# Reading the interface between a minibinder and a Streptosporangiales monooxygenase

The target is a monooxygenase from Streptosporangiales, or possibly one domain of it. The site is an exposed β-sheet edge and its neighbouring loops.

Target sequence: MTDTLPDRTVDADGFRRALAVHPAGVVVITALSEGLPVGLTATSFCSVSLEPPLVSFYVDRSSSTWPSLRTADHFAVNMLAGDQADVAARFARKGIDRFAEPTRWRPGPLGAPLLQDVSAHLICLPYETREVGDHILVVGLVAEANVRGPARPLLYHSGRFGRFVAQA

Starting minibinder, 78 residues: MNLDDAKSYVIKVFKTPEGFVMLSITYFFENGDTKTSNYFIYRDGKPVWTMEEVLKEVPKFIRKPVEEAEKKVEELLK

The two are predicted to dock like this:
Amino acid sequence: MTDTLPDRTVDADGFRRALAVHPAGVVVITALSEGLPVGLTATSFCSVSLEPPLVSFYVDRSSSTWPSLRTADHFAVNMLAGDQADVAARFARKGIDRFAEPTRWRPGPLGAPLLQDVSAHLICLPYETREVGDHILVVGLVAEANVRGPARPLLYHSGRFGRFVAQA
Amino acid sequence: MNLDDAKSYVIKVFKTPEGFVMLSITYFFENGDTKTSNYFIYRDGKPVWTMEEVLKEVPKFIRKPVEEAEKKVEELLK
Repeated sequence: MTDTLPDRTVDADGFRRALAVHPAGVVVITALSEGLPVGLTATSFCSVSLEPPLVSFYVDRSSSTWPSLRTADHFAVNMLAGDQADVAARFARKGIDRFAEPTRWRPGPLGAPLLQDVSAHLICLPYETREVGDHILVVGLVAEANVRGPARPLLYHSGRFGRFVAQA
Repeated sequence: MNLDDAKSYVIKVFKTPEGFVMLSITYFFENGDTKTSNYFIYRDGKPVWTMEEVLKEVPKFIRKPVEEAEKKVEELLK
């Protein structure tokens, strides 16, 4: 006799339906890898720690961007603004040059691309990575934070992009 | 954004559970923008930024407050 959890789990569709209820902020992770800009959209971005200042996100192990991102010595978190759904979609598409027009960006202070008109940039040093299920947990140590005020965030909920409306 | 245009600032000095000693400066701008710069004085068992190097990097208007924070940095490095 063991004191274990039941040996069943939710199926993939049940899991996706449940998680669709949870809203997420939308970021684009950018870096230079061997002199070339790379980036991907993430909706798993979260704060981890205040002291030291840590953030996290998850990357699918099958991501074509992860091999390049893995080797970067720093990266940027671009917190998208509410009118940037097109940017979020572009950095989620495969098989295109995500940094070609109409993407507006500039090199940041450490070289990582900074997308323009975002709500905030975090400049991060790699802190830790770990394989967790079918994803890789990436933890970044925040060396610099630039916040635009007043910006409205881009949100993702139930498969759709949206904007934040504050309660009165 | 030009740091000389900041209307206010906050300086924090702290030591993390991992043993990092950090000096953090947040600048606040009239338009609501902010910028935070973190200087890792000690990280991963090694010194990184000296206070002299930090003072050369920061705007003139904040140098005296940063110099005043040096006492706390020294306490945390013991």

All structures and outcomes here are computed, and none comes from a measurement.

The binder's third strand pairs with the target's edge strand: binder Thr34, Thr36 and Asn38 make backbone hydrogen bonds to target Val147, Ala145 and Ala143, respectively. Its first two strands cover the target loop containing Glu51, Pro52 and Pro53, and the second also reaches target Tyr127 and Leu141. Each mutant is built on, and compared with, the best binder so far, called the incumbent. All substitutions are in the binder.

## 1. p.Met22Phe + p.Thr36Trp

Met22, on the second strand, rests against target Pro53, while Thr36 pairs with target Ala145. The mutant is a far poorer predicted binder and is discarded. No reliable docking arrangement emerges. The added bulk may crowd the interface, but neither substitution can be blamed individually.

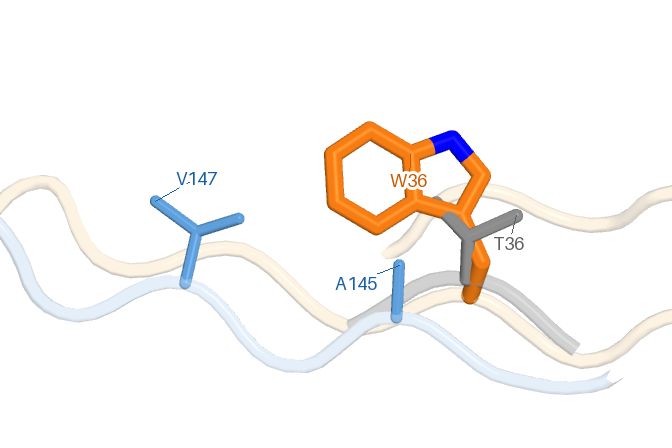
The p.Thr36Trp substitution is shown near target Ala145 and Val147, with the mutant laid onto the incumbent's pose (old side chain gray, new one orange, target residues blue). The close-ups each come from a single predicted structure, whose polar contacts are dashed; only those that persist from model to model count as bonds in the text.

## 2. p.Phe20Asp + p.Thr36Ile

Phe20, on the second strand, nestles among target Pro52, Tyr127 and Leu141, and Thr36 bonds to the backbone of target Ala145. This pair is expected to reduce affinity greatly, so the incumbent stays. The mutant cannot be placed with confidence. Putting a carboxylate on a largely nonpolar patch is a plausible cause, though the two effects are not separated.

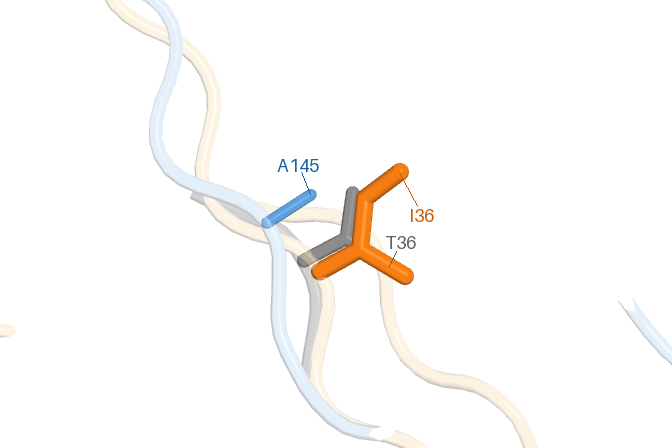
A close-up shows p.Thr36Ile with target Ala145.

## 3. p.Thr16Lys + p.Asp33Gln

First-strand Thr16 touches target Glu51 and Pro52; third-strand Asp33 hydrogen-bonds to the backbone of target Gly149. The combination is predicted to be very harmful and is dropped. Without a dependable model of the complex, the cause is open: lysine may be too long, or glutamine may miss the hydrogen bond.

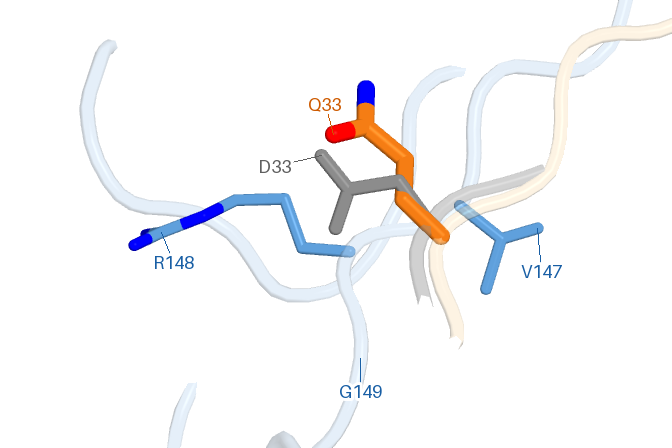
With the mutant laid onto the incumbent's pose, p.Asp33Gln appears beside target Val147, Arg148 and Gly149.

## 4. p.Ser37Arg

Ser37, on the third strand, only grazes target Ala143. Arginine here is expected to enhance affinity greatly, and this mutant becomes the incumbent.

Arg37 lies along target Glu144, forms a salt bridge with it and hydrogen-bonds to target Asn146. Binder Lys35 gives up its own salt bridge to that glutamate. Because the substitution comes alone, the gain belongs to it. The likely reason is that arginine's length and broad guanidinium group let it engage both target residues, which serine cannot reach.

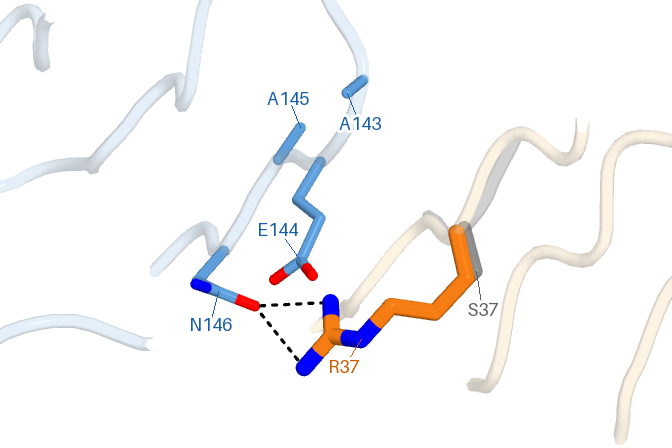
Target Ala143, Glu144, Ala145 and Asn146 are drawn with p.Ser37Arg.

## 5. p.Glu18Trp

In the incumbent, Glu18 sits in the loop between the first two strands, touching target Pro52 and hydrogen-bonding to target Tyr127. Tryptophan makes a far poorer predicted binder and is rejected. No trustworthy pose is found. The large indole cannot accept a hydrogen bond as a carboxylate does, and it may also fit this loop badly.

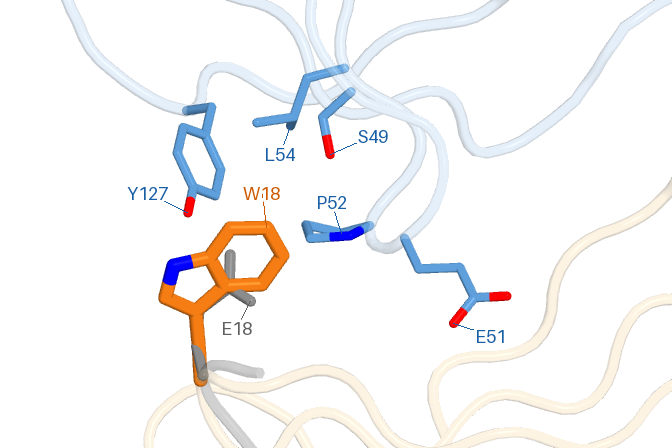
The p.Glu18Trp mutant is laid onto the incumbent's pose near target Glu51, Pro52 and Tyr127.

## 6. p.Thr16Lys + p.Arg37Ala

Thr16 contacts target Glu51 and Pro52, while Arg37 engages target Glu144 and Asn146. Together the substitutions are predicted to be very harmful, and neither is kept. The binder's placement becomes uncertain. Alanine cannot supply arginine's polar contacts, which probably matters, but Lys16 is also suspect because it appears in mutant 3.

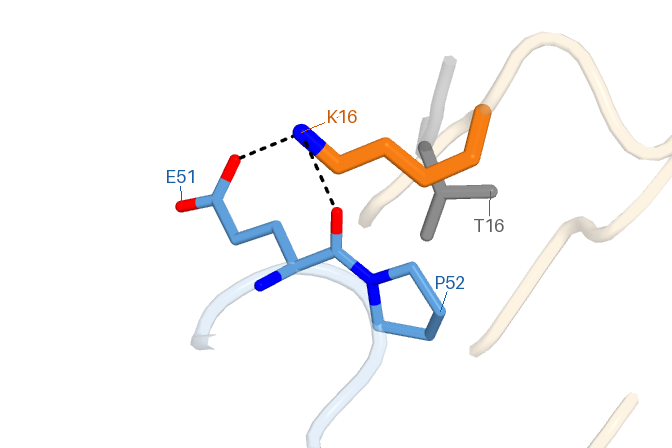
This view shows p.Thr16Lys beside target Glu51 and Pro52.

## 7. p.Phe14Tyr + p.Met22Ile

Phe14, on the first strand, leans on target Glu51, and Met22 on target Pro53. The result is a better predicted binder, so both substitutions join Arg37 in the incumbent.

Tyr14 keeps the contact with target Glu51, Ile22 meets target Pro52 instead of Pro53, and binder Lys12 gains a salt bridge to target Glu51. Isoleucine is β-branched and suits strands, so it may help seat the sheet against the target loop. Either substitution could be responsible, however.

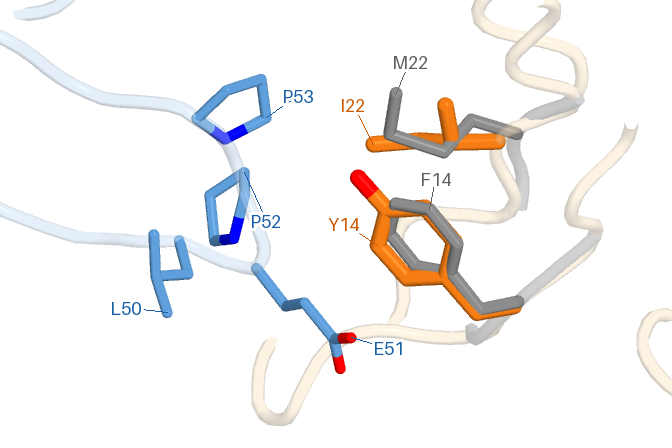
Both p.Phe14Tyr and p.Met22Ile are shown with target Leu50, Glu51, Pro52 and Pro53.

## 8. p.Thr34Ile

Thr34 pairs with target Val147 through its backbone. The change is predicted to be harmless but brings no clear benefit, and the incumbent keeps threonine. Ile34 makes the same hydrogen bond, presumably because exchanging one β-branched side chain for another leaves the main chain undisturbed.

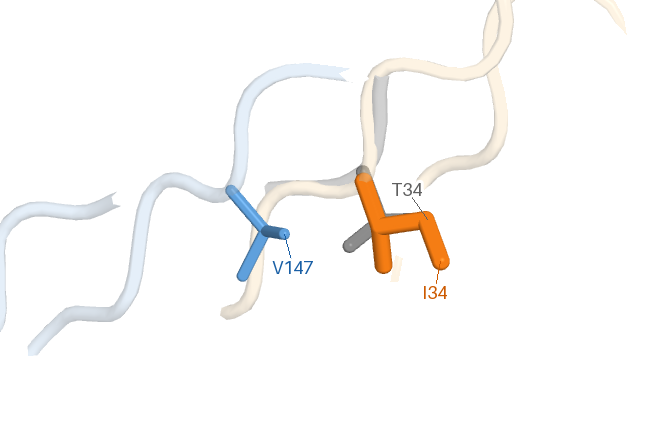
Target Val147 is drawn next to p.Thr34Ile.

## 9. p.Glu18Asp + p.Phe20Asp

Glu18 touches target Pro52 and bonds to target Tyr127; Phe20 covers both of these and target Leu141. The substitutions are expected to reduce affinity sharply and are set aside.

Asp18 scarcely reaches target Tyr127, and Asp20 makes no lasting contact with the target. Together with mutant 2, this suggests that the patch prefers a hydrophobic residue at position 20, although shortening residue 18 may add to the loss.

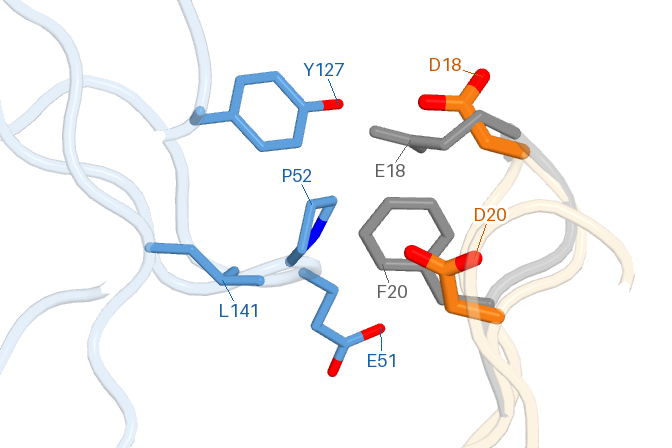
The pair p.Glu18Asp + p.Phe20Asp appears with target Glu51, Pro52, Tyr127 and Leu141.

## 10. p.Asn38Ser

Asn38 pairs with and rests on target Ala143, while its side chain hydrogen-bonds to the backbone of target Val142. Serine is predicted to be very harmful, so asparagine stays.

Ser38 preserves the contacts with target Ala143 but loses the bond to Val142, and binder Ile22 comes away from target Pro52. Serine is probably too short to replace an amide that helps hold the wider interface in position.

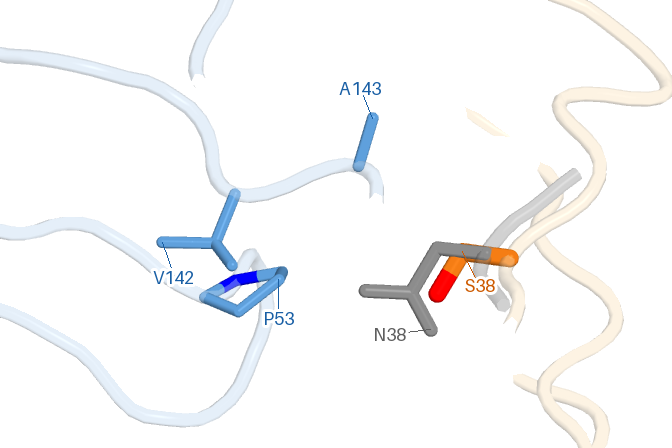
A close-up shows p.Asn38Ser with target Pro53, Val142 and Ala143.

## 11. p.Asp33Ser + p.Thr36Ala

Asp33 now touches target Arg148 as well as bonding to target Gly149, and Thr36 pairs with target Ala145. This mutant is a much poorer predicted binder and goes no further.

It docks differently, with Ser33 against target Arg130. Ala36 contacts target Pro126 and Tyr127 and pairs with the latter's backbone. Losing aspartate's contacts and threonine's preference for strands may weaken the original alignment.

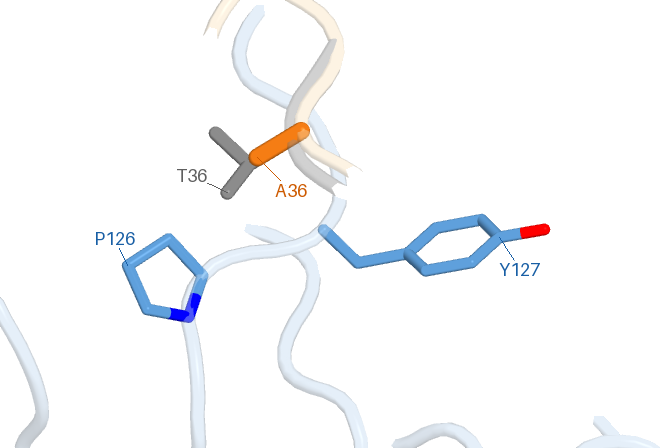
With the incumbent laid onto the mutant's pose, p.Thr36Ala is shown near target Pro126 and Tyr127.

## 12. p.Thr16Phe + p.Ile22Trp

Thr16 lies against target Glu51 and Pro52, and Ile22 against the same proline. The two aromatics are expected to reduce affinity and are not retained.

Phe16 keeps threonine's partners, and Trp22 spans target Glu51, Pro52 and Pro53. Binder Phe40 gains contact with target Pro53, and binder Arg43 with target Leu125 and the Pro126 backbone. However, binder Lys12 loses its salt bridge, and binder Glu18 lets go of target Pro52 and Tyr127. The extra packing apparently fails to repay those losses.

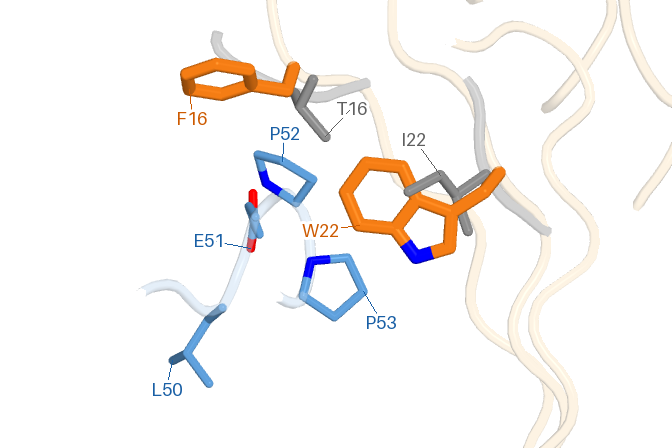
Target Leu50, Glu51, Pro52 and Pro53 are drawn with p.Thr16Phe + p.Ile22Trp.

## 13. p.Gly32Asn

Gly32, on the third strand, just brushes target Gly149. Predicted affinity is essentially unchanged, and glycine remains. Asn32 does settle against that target residue, but a small contact at the rim seems to be worth little.

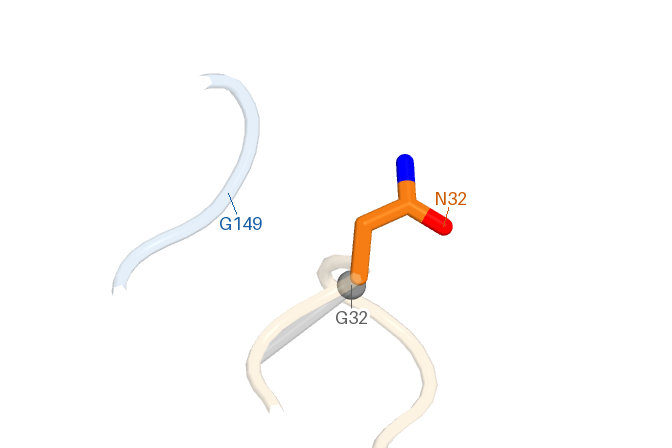
This view shows p.Gly32Asn beside target Gly149.

## 14. p.Thr16Ala + p.Thr36Ile

Thr16 touches target Glu51 and Pro52, while Thr36 meets target Ala145 through the backbone. The pair is predicted to be helpful, and the mutant takes over as incumbent.

Ala16 retains both contacts, and Ile36 adds packing against target Ala145 to the backbone bond. Binder Arg37 and Arg43 gain hydrogen bonds to the backbones of target Ala145 and Pro126, respectively, although binder Glu18 leaves target Pro52. Closer nonpolar packing may explain the gain, but neither substitution is tested alone. Since Ile36 is tolerated here, Asp20 becomes the likelier culprit in mutant 2.

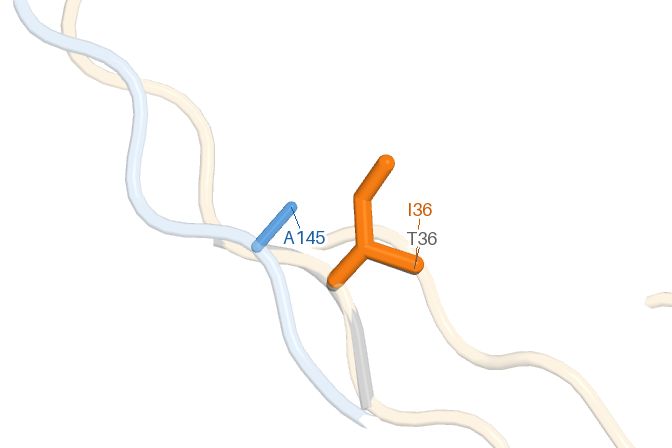
Target Ala145 is shown alongside p.Thr36Ile.

## 15. p.Ile36Trp + p.Phe40Thr

Ile36 pairs with and presses on target Ala145. Further along the third strand, Phe40 covers target Leu125, Leu141 and Ala143. The substitutions are expected to reduce affinity greatly, and the incumbent stands.

Trp36 keeps the backbone bond and touches target Pro53, Val142 and Ala145, but Thr40 hardly reaches target Leu141. Binder Arg43 trades target Pro126 and Leu141 for Tyr127. Uncovering the hydrophobic patch is a likely cost, though Trp36, also present in mutant 1, may share the blame.

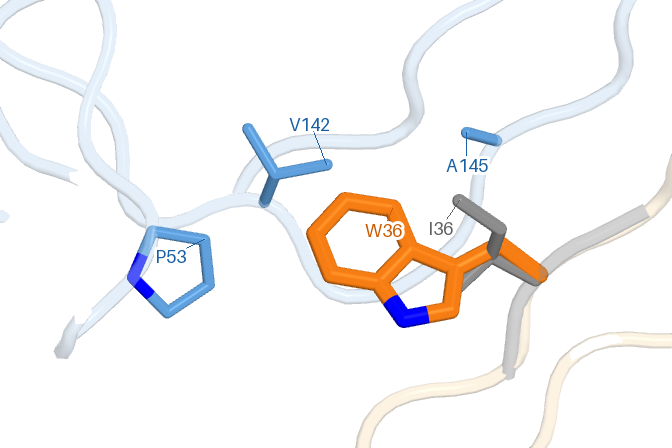
A close-up shows p.Ile36Trp with target Pro53, Val142 and Ala145.

## What the predictions favor

The overall best is mutant 14, a far better predicted binder than the starting design. It carries p.Phe14Tyr + p.Thr16Ala + p.Met22Ile + p.Thr36Ile + p.Ser37Arg, and its interface is modelled with confidence.

Final sequence: MNLDDAKSYVIKVYKAPEGFVILSITYFFENGDTKIRNYFIYRDGKPVWTMEEVLKEVPKFIRKPVEEAEKKVEELLK

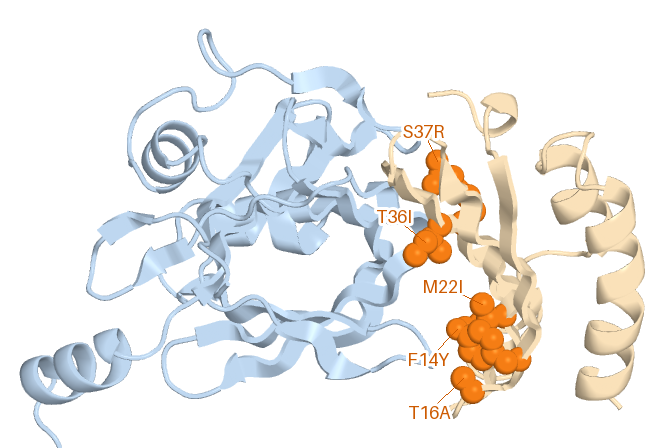
The whole final complex is shown with the target pale blue, the binder pale orange and side chains that differ from the start as orange spheres.

The predictions favor a binder strand that pairs with the target's sheet edge through positions 34, 36 and 38, reinforced by side chains. The clearest evidence, from single substitutions, supports binder Arg37 reaching target Glu144 and Asn146, binder Asn38 bonding to the backbone of target Val142, and binder Glu18 bonding to target Tyr127.

Paired substitutions suggest, less directly, keeping large hydrophobic residues at binder positions 20 and 40, both over target Leu141. They also favor Ile36 against target Ala145, and Tyr14, a small Ala16 and a compact Ile22 over the target's Glu51–Pro53 loop, where binder Lys12 supplies a salt bridge. Binder positions 32 and 34 tolerate the changes tried.

The predictions argue against aspartate at 20, tryptophan at 18 and serine at 38. They also disfavor combinations that put lysine at 16, bulky aromatics at 16 and 22, tryptophan at 36, or smaller residues at both 33 and 36. On this target, extra contact is not expected to help when it displaces well-placed polar bonds or uncovers the hydrophobic patch.